# Substitutions in an antibody Fv modelled against a Bradyrhizobium DUF3892 protein

The target was a DUF3892 domain-containing protein from Bradyrhizobium, and the sequence used may represent one domain of it. The site comprised several strand residues, adjoining loops and a helical face rich in basic side chains. All structures and binding effects described here were computed, not measured.

Target sequence: MAKRVRIRCINKTDRRSAHERIKNVGGLNSDGTRWKLSVKKTIRNLESREWEYYVEESGVTVEVIVATDGRHKYIKTTVDRIQPDNLLSLPEFP

Starting Fv: VH: EVQLVESGGGLVQPGGSLRLSCAASGLTFSKYAMSWVRQAPGKGLEWVSVFFTIGITVNADSVKGRFTISRDNSKNTLYLQMNSLRAEDTAVYYCARHGLNSAMDVWGQGTTVTVSS VL: DIQMTQSPSSLSASVGDRVTITCRASQSVGFSLNWYQQKPGKAPKLLIYAADTLESGVPSRFSGSGSGTDFTLTISSLQPEDFAIYYCQEYNVDTGRTTFGPGTKVDIK

Computed backbone of the complex, before any changes:
Amino acid sequence: MAKRVRIRCINKTDRRSAHERIKNVGGLNSDGTRWKLSVKKTIRNLESREWEYYVEESGVTVEVIVATDGRHKYIKTTVDRIQPDNLLSLPEFP
Amino acid sequence: EVQLVESGGGLVQPGGSLRLSCAASGLTFSKYAMSWVRQAPGKGLEWVSVFFTIGITVNADSVKGRFTISRDNSKNTLYLQMNSLRAEDTAVYYCARHGLNSAMDVWGQGTTVTVSS
Amino acid sequence: DIQMTQSPSSLSASVGDRVTITCRASQSVGFSLNWYQQKPGKAPKLLIYAADTLESGVPSRFSGSGSGTDFTLTISSLQPEDFAIYYCQEYNVDTGRTTFGPGTKVDIK
């Protein structure tokens, strides 16, 4: 059974393309400890099917999936079109 | 800068009790999970107990029922109450702060506990 | 609890050598694997967290790799100050428990 983890925050790169601007994702574990993973590791976790990631806003949860631009993999939510706008709107790590 | 300083170690007889302290400076204790990790002479690292930010604690099976971790946020101090001590509890005891991904990114220099007749 | 092993238990190497240390978990830990260095009489020092992310201030000759059950710490060109014992550590978010590996001692040849 896949472990479900909430993404609460990101780091951005200085790249101009929106789908390349997410460097890391992170959040809080249920015990209150902080976690942080690169997008590359997040993609590997999603593809292993051992992990699921989601975002939550105003009581609504939306799943995070792997997407491709034809050359590179990236992540987005299921309700994003091509650009990962819902992930990009998350707060950055402090 | 963040510093952790352990104290309270010493020589104690089997069956005795001892209370270790870990004083922190340069950090707000309530924001971090904190652990005790011990190392017997010539041996590897053994995790002992953790105090999580939300107040939950977990002990290693080897010390369950004998050791109690606690925290006083007003004094920025972590404690380990050790009861029913045994010879195998002889070790250097470190306190450590959990950083990202529960990696222990700050350690004290340790305090030595010797359990011997 | 998750059982951790490390290989080799010890090794001898010369300054400038490439050193590889492995860590294996009894079940998948994803990327929840950290590496530490410990010199005699000193507290452990965090080197790598999340399998491959270098802690601030750690020299770039240290690198980590792996996921799931098999992990590797590599020192690309061993320096005199790298002779120490290296420990891996897993963290289990479901139980709040953590386990260190038994350690790998790196000695001067």
């Amino acid at each position: 059974m896949a472990k479900r983890v909430r993404i609460r925050c990101i780091n951005k790169t200085d790249r101009r393309s929106a789908h390349e601007r997410i460097k890391n994702v992170g959040g809080l574990n249920s015990d209150g400890t902080r976690w942080k993973l690169s997008v590359k590791k997040t993609i590997r976790n999603l593809e292993s099917r051992e992990w699921e990631y989601y975002v939550e806003e105003s009581g609504v949860t939306v799943e995070v999936i792997v997407a491709t631009d034809g050359r590179h993999k990236y992540i987005k939510t299921t309700v994003d079109r091509i650009q990962p706008d819902n992930l990009l709107s998350l707060p950055e790590f402090p | 800068e963040v510093q952790l300083v352990e104290s309270g170690g010493g020589l104690v007889q089997p069956g005795g009790s001892l209370r270790l302290s870990c004083a922190a400076s340069g950090l707000t204790f309530s924001k971090y999970a904190m652990s005790w990790v011990r190392q017997a002479p010539g041996k590897g690292l053994e995790w002992v107990s953790v105090f999580f930010t939300i107040g939950i604690t977990v002990n290693a099976d080897s010390v369950k029922g004998r050791f109690t971790i606690s925290r006083d946020n007003s004094k920025n101090t972590l404690y380990l109450q050790m009861n029913s001590l045994r010879a195998e509890d002889t070790a250097v005891y470190y306190c450590a702060r959990h950083g990202l991904n529960s990696a222990m990114d700050v350690w004290g220099q340790g305090t030595t506990v010797t359990v011997s007749s | 609890d998750i059982q951790m092993t490390q290989s080799p238990s010890s090794l001898s190497a010369s300054v400038g050598d490439r050193v590889t240390i492995t860590c294996r978990a009894s079940q998948s830990v994803g990327f929840s694997l950290n590496w530490y260095q410990q010199k005699p009489g000193k507290a452990p020092k965090l080197l790598i967290y999340a399998a491959d992310t270098l802690e601030s201030g750690v020299p770039s000759r240290f690198s980590g790799s792996g996921s799931g059950t098999d992990f590797t710490l590599t020192i690309s060109s061993l320096q005199p100050e790298d002779f120490a014992i290296y420990y891996c550590q897993e963290y289990n978010v479901d139980t709040g428990r953590t386990t260190f590996g038994p350690g790998t001692k790196v000695d001067i040849k």

Numbering was sequential along each chain. Each design was made from and compared with the template, meaning the best design up to that point, initially the starting Fv.

## Heavy-chain F52V + L100K

Heavy-chain F52 lay against target D31 and T33, and heavy-chain L100 against target R34 and K36. Replacing both was predicted to destabilize the complex strongly, and no reliable binding mode emerged. Valine offers less surface than phenylalanine, and lysine would bring positive charge to a basic patch, so either could have been responsible.

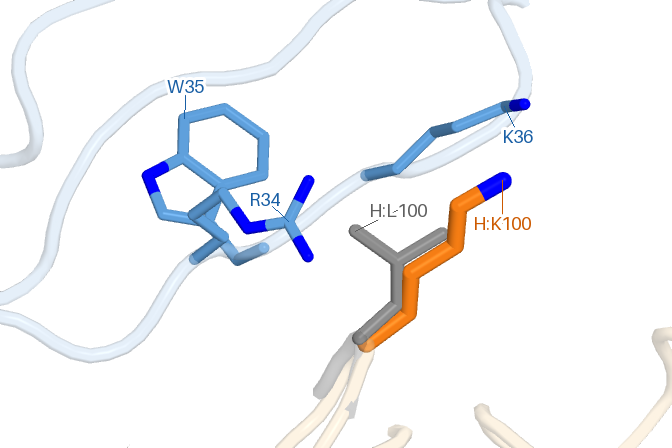
Heavy-chain L100K overlaid on the template pose near target R34, W35 and K36, with the old side chain gray, the new one orange and target residues blue. The close-ups each come from a single predicted structure, whose polar contacts are dashed; only those that persist from model to model count as bonds in the text.

## Heavy-chain Y32A + light-chain S28T

Heavy-chain Y32 grazed target R34, while light-chain S28 hydrogen-bonded to target E50. The pair was predicted to be deleterious, and the Fv could not be placed with confidence. Alanine may have removed support for the neighbouring loops, or threonine's extra methyl group may have misaligned the hydroxyl.

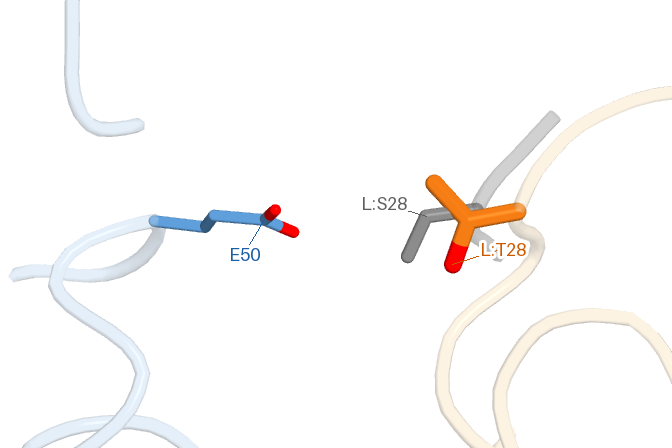
Light-chain S28T beside target E50.

## Heavy-chain A33D + light-chain S28D

These substitutions replaced heavy-chain A33, in marginal contact with target T33, and light-chain S28, the hydrogen-bond partner of target E50. The predicted effect was strongly deleterious, leaving the pose uncertain. Each aspartate would sit near a target carboxylate, D31 or E50, making repulsion a plausible cause.

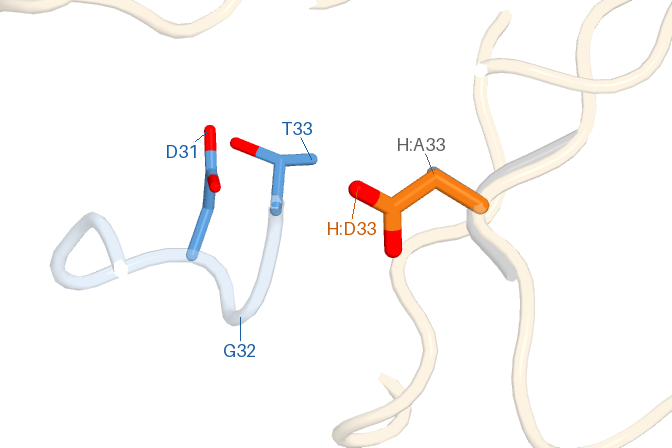
Heavy-chain A33D overlaid on the template pose near target D31, G32 and T33.

## Heavy-chain Y32F + G99N

Heavy-chain Y32 and G99 each made only slight contact with target R34. Substituting them together was predicted to destabilize the complex strongly, with no dependable pose. Such light contacts did not explain the result, although the CDR-H3 loop may have needed glycine's small size or backbone freedom.

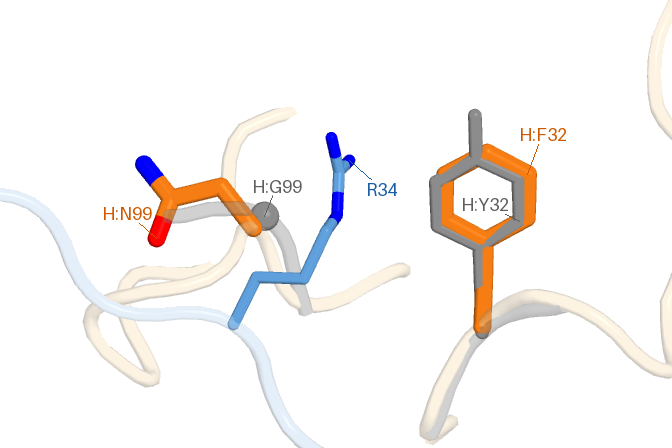
Heavy-chain G99N and Y32F overlaid on the template pose near target R34.

## Light-chain D52I

Light-chain D52, in CDR-L2, formed a salt bridge with K41 on the target helix. Isoleucine here was predicted to be strongly deleterious, and the binding mode became unresolved. A hydrocarbon side chain cannot pair with lysine's charge, suggesting that the bridge helped anchor the Fv.

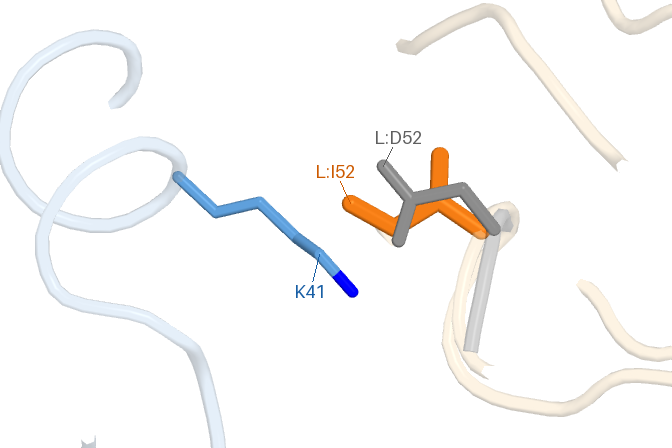
Light-chain D52I overlaid on the template pose near target K41.

## Heavy-chain A33N

Heavy-chain A33, which just reached target T33, was replaced on its own. The substitution was predicted to destabilize the complex and yielded no trustworthy pose. Because asparagine is uncharged, limited space seemed a likely explanation, and crowding could also have affected the earlier aspartate.

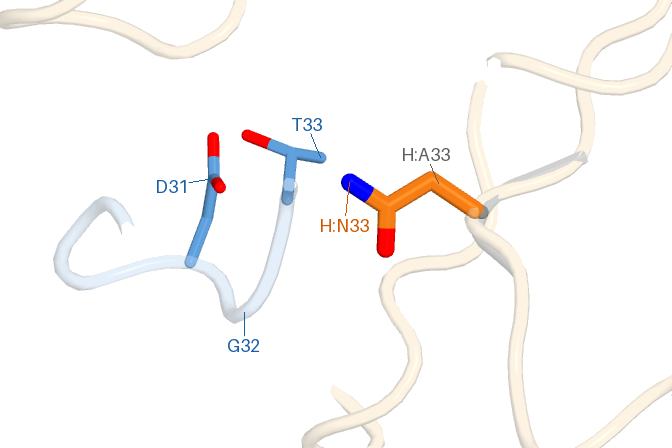
Heavy-chain A33N overlaid on the template pose near target D31, G32 and T33.

## Light-chain D52Q

Glutamine replaced light-chain D52, the salt-bridge partner of target K41. This design was predicted to be strongly deleterious, and its orientation was uncertain. Glutamine can hydrogen-bond but is longer and uncharged. Taken with isoleucine, it implied that this position needed the carboxylate and that polarity alone was insufficient.

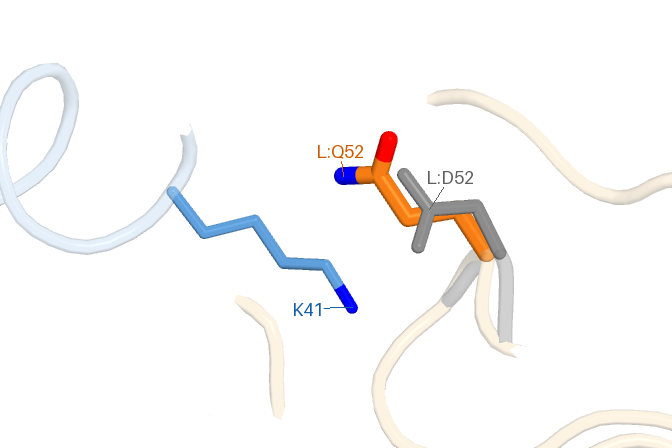
Light-chain D52Q overlaid on the template pose near target K41.

## Heavy-chain I54T + light-chain V93G

Heavy-chain I54 rested against target D31, and light-chain V93 against target N29. The combination was predicted to stabilize the complex strongly and became the template.

Heavy-chain T54 made no persistent target contact, but the light-chain G93 backbone hydrogen-bonded to target S30. Heavy-chain T53 gained a backbone-to-backbone hydrogen bond with target D31, heavy-chain A33 met D31, and heavy-chain F52 exchanged target T33 for S30. Smaller side chains may have let the target loop settle closer, although neither substitution was tested alone.

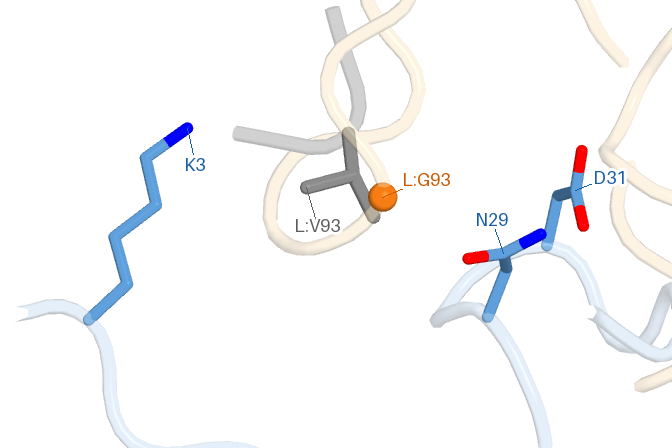
Light-chain V93G near target K3, N29 and D31.

## Heavy-chain A103K + light-chain T98S

Neither heavy-chain A103, in CDR-H3, nor light-chain T98, in CDR-L3, contacted the target consistently. Their joint substitution was predicted to be beneficial, and both changes were carried forward. The new residues also lacked steady target contacts, so the interface offered no direct explanation. An effect on loop conformation was possible.

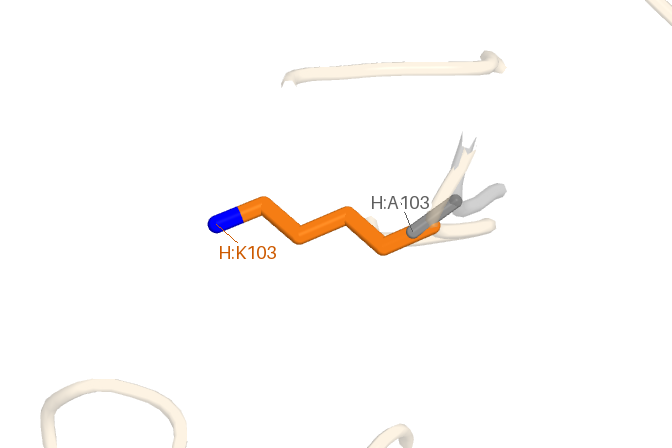
Heavy-chain A103K, with no target residue near enough to be drawn.

## Light-chain T53D

Light-chain T53 hydrogen-bonded to target K41, next to light-chain D52. Aspartate was predicted to stabilize the complex, and this design became the template. D53 formed its own salt bridge with K41. Upgrading a neutral hydrogen bond to a charge pair on this basic helix probably accounted for the gain.

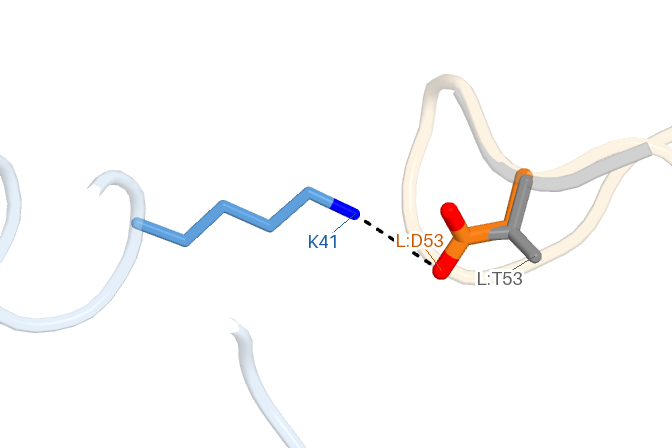
Light-chain T53D beside target K41.

## Light-chain D53W + G93N

In the template, light-chain D53 paired with target K41, and the light-chain G93 backbone bonded to the backbones of target S30 and D31. Changing both was predicted to be deleterious.

W53 lay against target K36, L37 and S38 but gave up the salt bridge. N93 hydrogen-bonded to target N29 and S30 while losing the D31 bond, and neighbouring light-chain D94 rearranged its contacts with S30. The added contacts may not have repaid the lost charge pair, though the two effects were not separated.

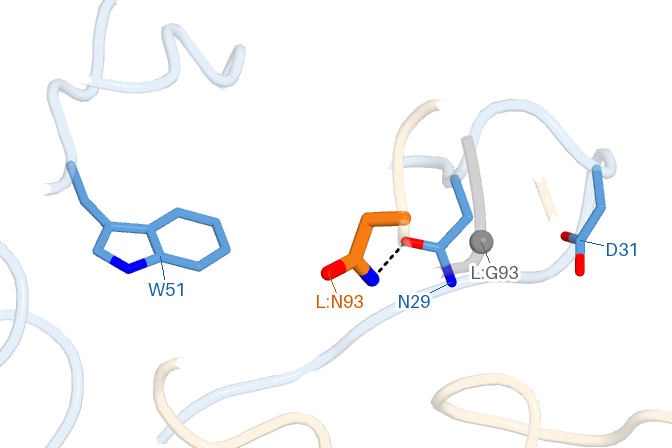
Light-chain G93N near target N29, D31 and W51.

## Heavy-chain N101P + light-chain F31M

Heavy-chain N101 paired its backbone with that of target R34 and hydrogen-bonded to the target K36 backbone. Light-chain F31 covered target K41, R44 and N45. Strong destabilization was predicted for this design, which had no well-defined pose. Proline lacks both a backbone NH and a side-chain amide, while methionine lacks a flat ring, so either contact patch could have suffered.

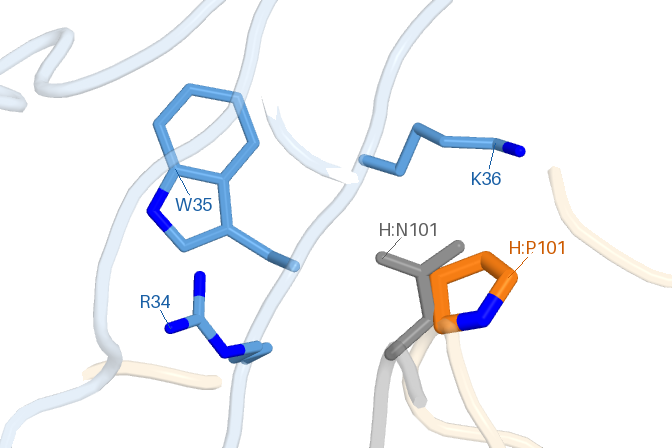
Heavy-chain N101P beside target R34, W35 and K36.

## Light-chain G93R

Arginine alone replaced light-chain G93, whose backbone bonded to target S30 and D31. The substitution was predicted to be neutral, and the template was retained.

R93 lost those bonds but contacted target V5, N29 and W51 and hydrogen-bonded to N29. Heavy-chain T54 gained a hydrogen bond to target D31 as heavy-chain T53 lost its own, and heavy-chain F52 returned to target T33. New side-chain contacts apparently offset the lost backbone pairing, so glycine was not the only workable residue.

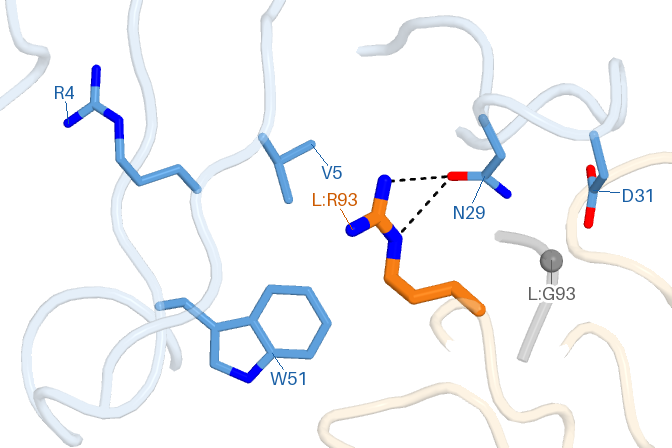
Light-chain G93R near target R4, V5, N29, D31 and W51.

## Light-chain F31D

The ring of light-chain F31 lay across target K41, R44 and N45. Aspartate was predicted to be strongly deleterious, and no binding mode could be assigned with confidence. Despite the nearby positive charges, this position seemed to need a broad nonpolar surface against the long lysine and arginine side chains.

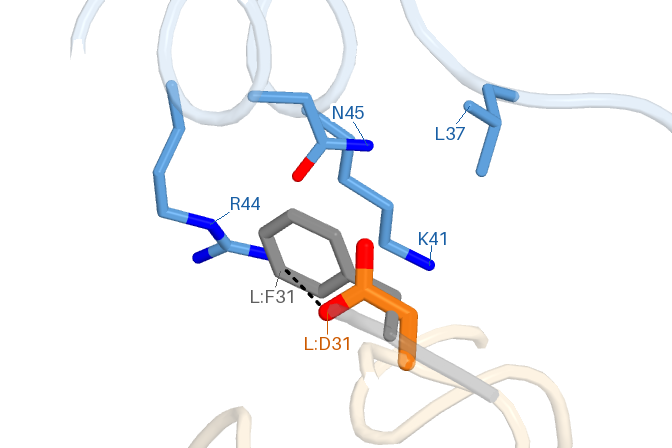
Light-chain F31D near target L37, K41, R44 and N45.

## Heavy-chain F52K + light-chain F31W

Heavy-chain F52 contacted target S30 and D31, and light-chain F31 contacted K41, R44 and N45 on the target helix. Replacing both rings was predicted to destabilize the complex strongly.

Heavy-chain K52 touched only D31, without a salt bridge, while heavy-chain A33 lost its D31 contact and heavy-chain S102 its hydrogen bond to target N29. Light-chain W31 contacted target L37, K41 and R44 and hydrogen-bonded to N45. The losses clustered around the target loop, hinting at the lysine, but a cost from tryptophan's bulk could not be excluded.

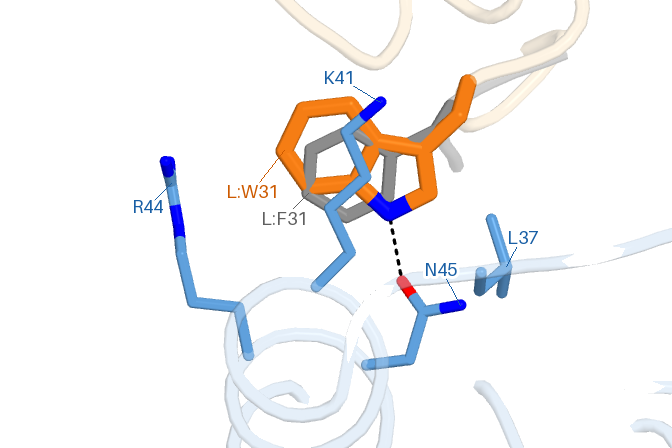
Light-chain F31W near target L37, K41, R44 and N45.

## Heavy-chain G99R + N101D

Heavy-chain G99 brushed target T33 and R34, and heavy-chain N101 bonded to the backbones of target R34 and K36. The pair was predicted to be strongly deleterious.

R99 found no lasting target contact. D101 kept the R34 pairing and touched target W35 but lost the K36 bond, and light-chain D94 lost its contacts with target S30. Aspartate's side chain cannot donate a hydrogen bond to a backbone carbonyl as asparagine's can, and arginine may also have distorted CDR-H3.

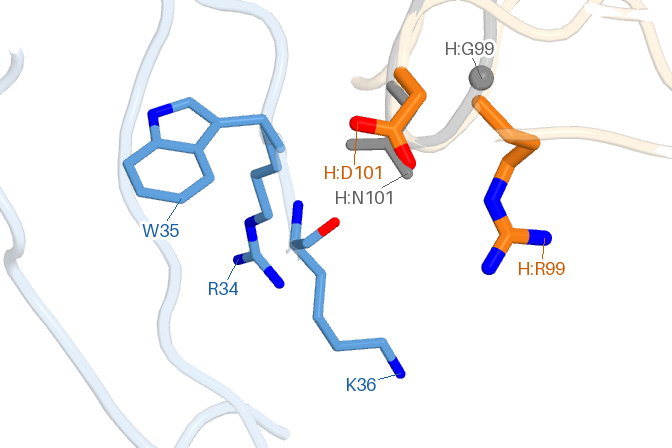
Heavy-chain N101D and G99R near target R34, W35 and K36.

## Heavy-chain S102L + light-chain F31E

Heavy-chain S102 hydrogen-bonded to target N29, D31 and T33, while light-chain F31 covered target K41, R44 and N45. The predicted outcome was strong destabilization, without a reliable pose. Leucine would put bulk and no hydroxyl into a polar cluster, and glutamate resembled the aspartate already disfavored at light-chain position 31. Either could have sufficed.

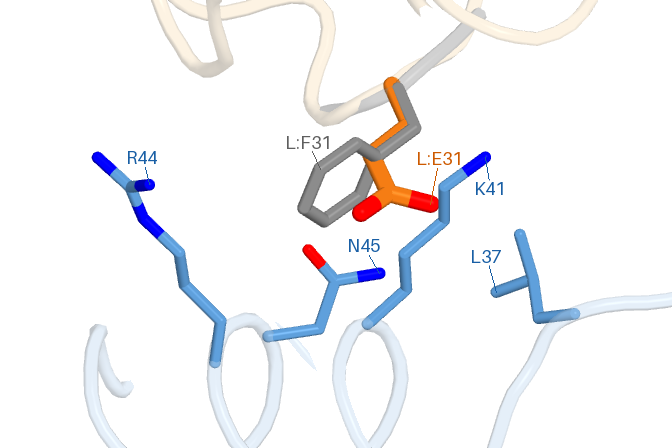
Light-chain F31E overlaid on the template pose near target L37, K41, R44 and N45.

## Heavy-chain N101F + light-chain N92Q

Heavy-chain N101 bonded to the target backbone at R34 and K36, whereas light-chain N92 only skimmed target K3. This design was predicted to be strongly deleterious, and its placement was unresolved. Phenylalanine would replace a small amide with a bulky ring along the target strand, a plausible cause, although N92Q may have contributed.

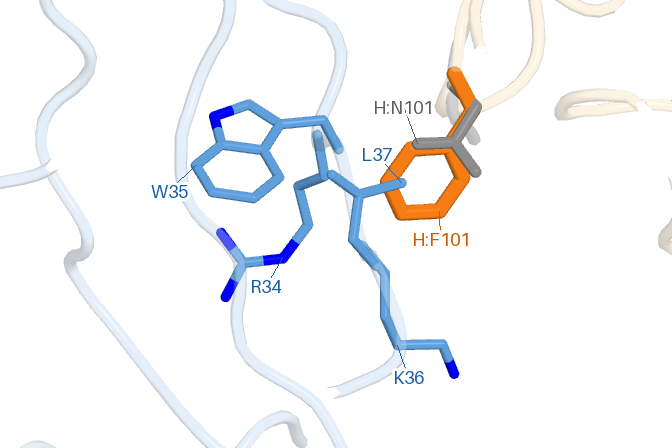
Heavy-chain N101F overlaid on the template pose near target R34, W35, K36 and L37.

## Final design and interface requirements

The best design carried heavy-chain I54T + A103K and light-chain T53D + V93G + T98S. Relative to the starting Fv, these substitutions were predicted to stabilize the complex strongly, and the interface was modelled with confidence.

Final Fv: VH: EVQLVESGGGLVQPGGSLRLSCAASGLTFSKYAMSWVRQAPGKGLEWVSVFFTTGITVNADSVKGRFTISRDNSKNTLYLQMNSLRAEDTAVYYCARHGLNSKMDVWGQGTTVTVSS VL: DIQMTQSPSSLSASVGDRVTITCRASQSVGFSLNWYQQKPGKAPKLLIYAADDLESGVPSRFSGSGSGTDFTLTISSLQPEDFAIYYCQEYNGDTGRSTFGPGTKVDIK

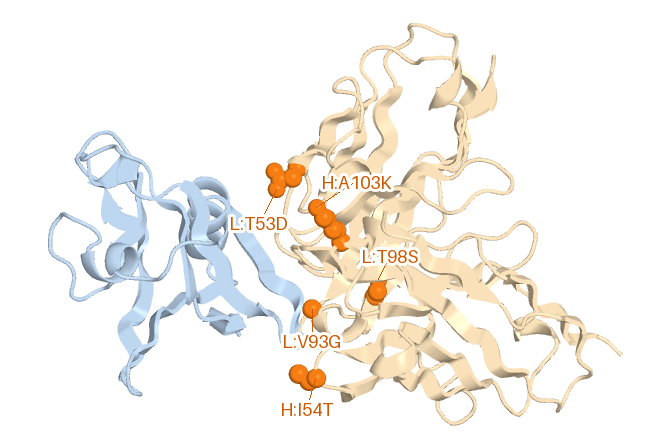
The final complex, with the target pale blue, the Fv pale orange and side chains differing from the start as orange spheres.

The clearest preferences lay at the target helix. The predictions favored aspartates at light-chain positions 52 and 53, both paired with target K41, and phenylalanine at light-chain position 31 across target K41, R44 and N45. Nearby, light-chain S28 and S67 hydrogen-bonded to target E50 and R44, respectively.

Along target R34 to K36, the predictions favored retaining heavy-chain G99, L100 and N101, which supplied flexibility, nonpolar contact and hydrogen bonds to the target backbone. These were changed only in pairs with other substitutions, so their individual importance remained an inference.

Around target N29 to T33, the favored arrangement combined a small heavy-chain A33, an aromatic heavy-chain F52 and hydrogen bonds from heavy-chain T53 and S102 and light-chain Y91. Light-chain D94 linked target S30 and K3. Glycine and arginine served comparably at light-chain position 93, with threonine at heavy-chain position 54.

The predictions argued against removing the carboxylate at light-chain position 52, enlarging heavy-chain A33, or exchanging the light-chain F31 ring for an acid. On this basic surface, negative charge was favored where it could pair with target K41 without displacing aromatic contact or a hydrogen-bond donor.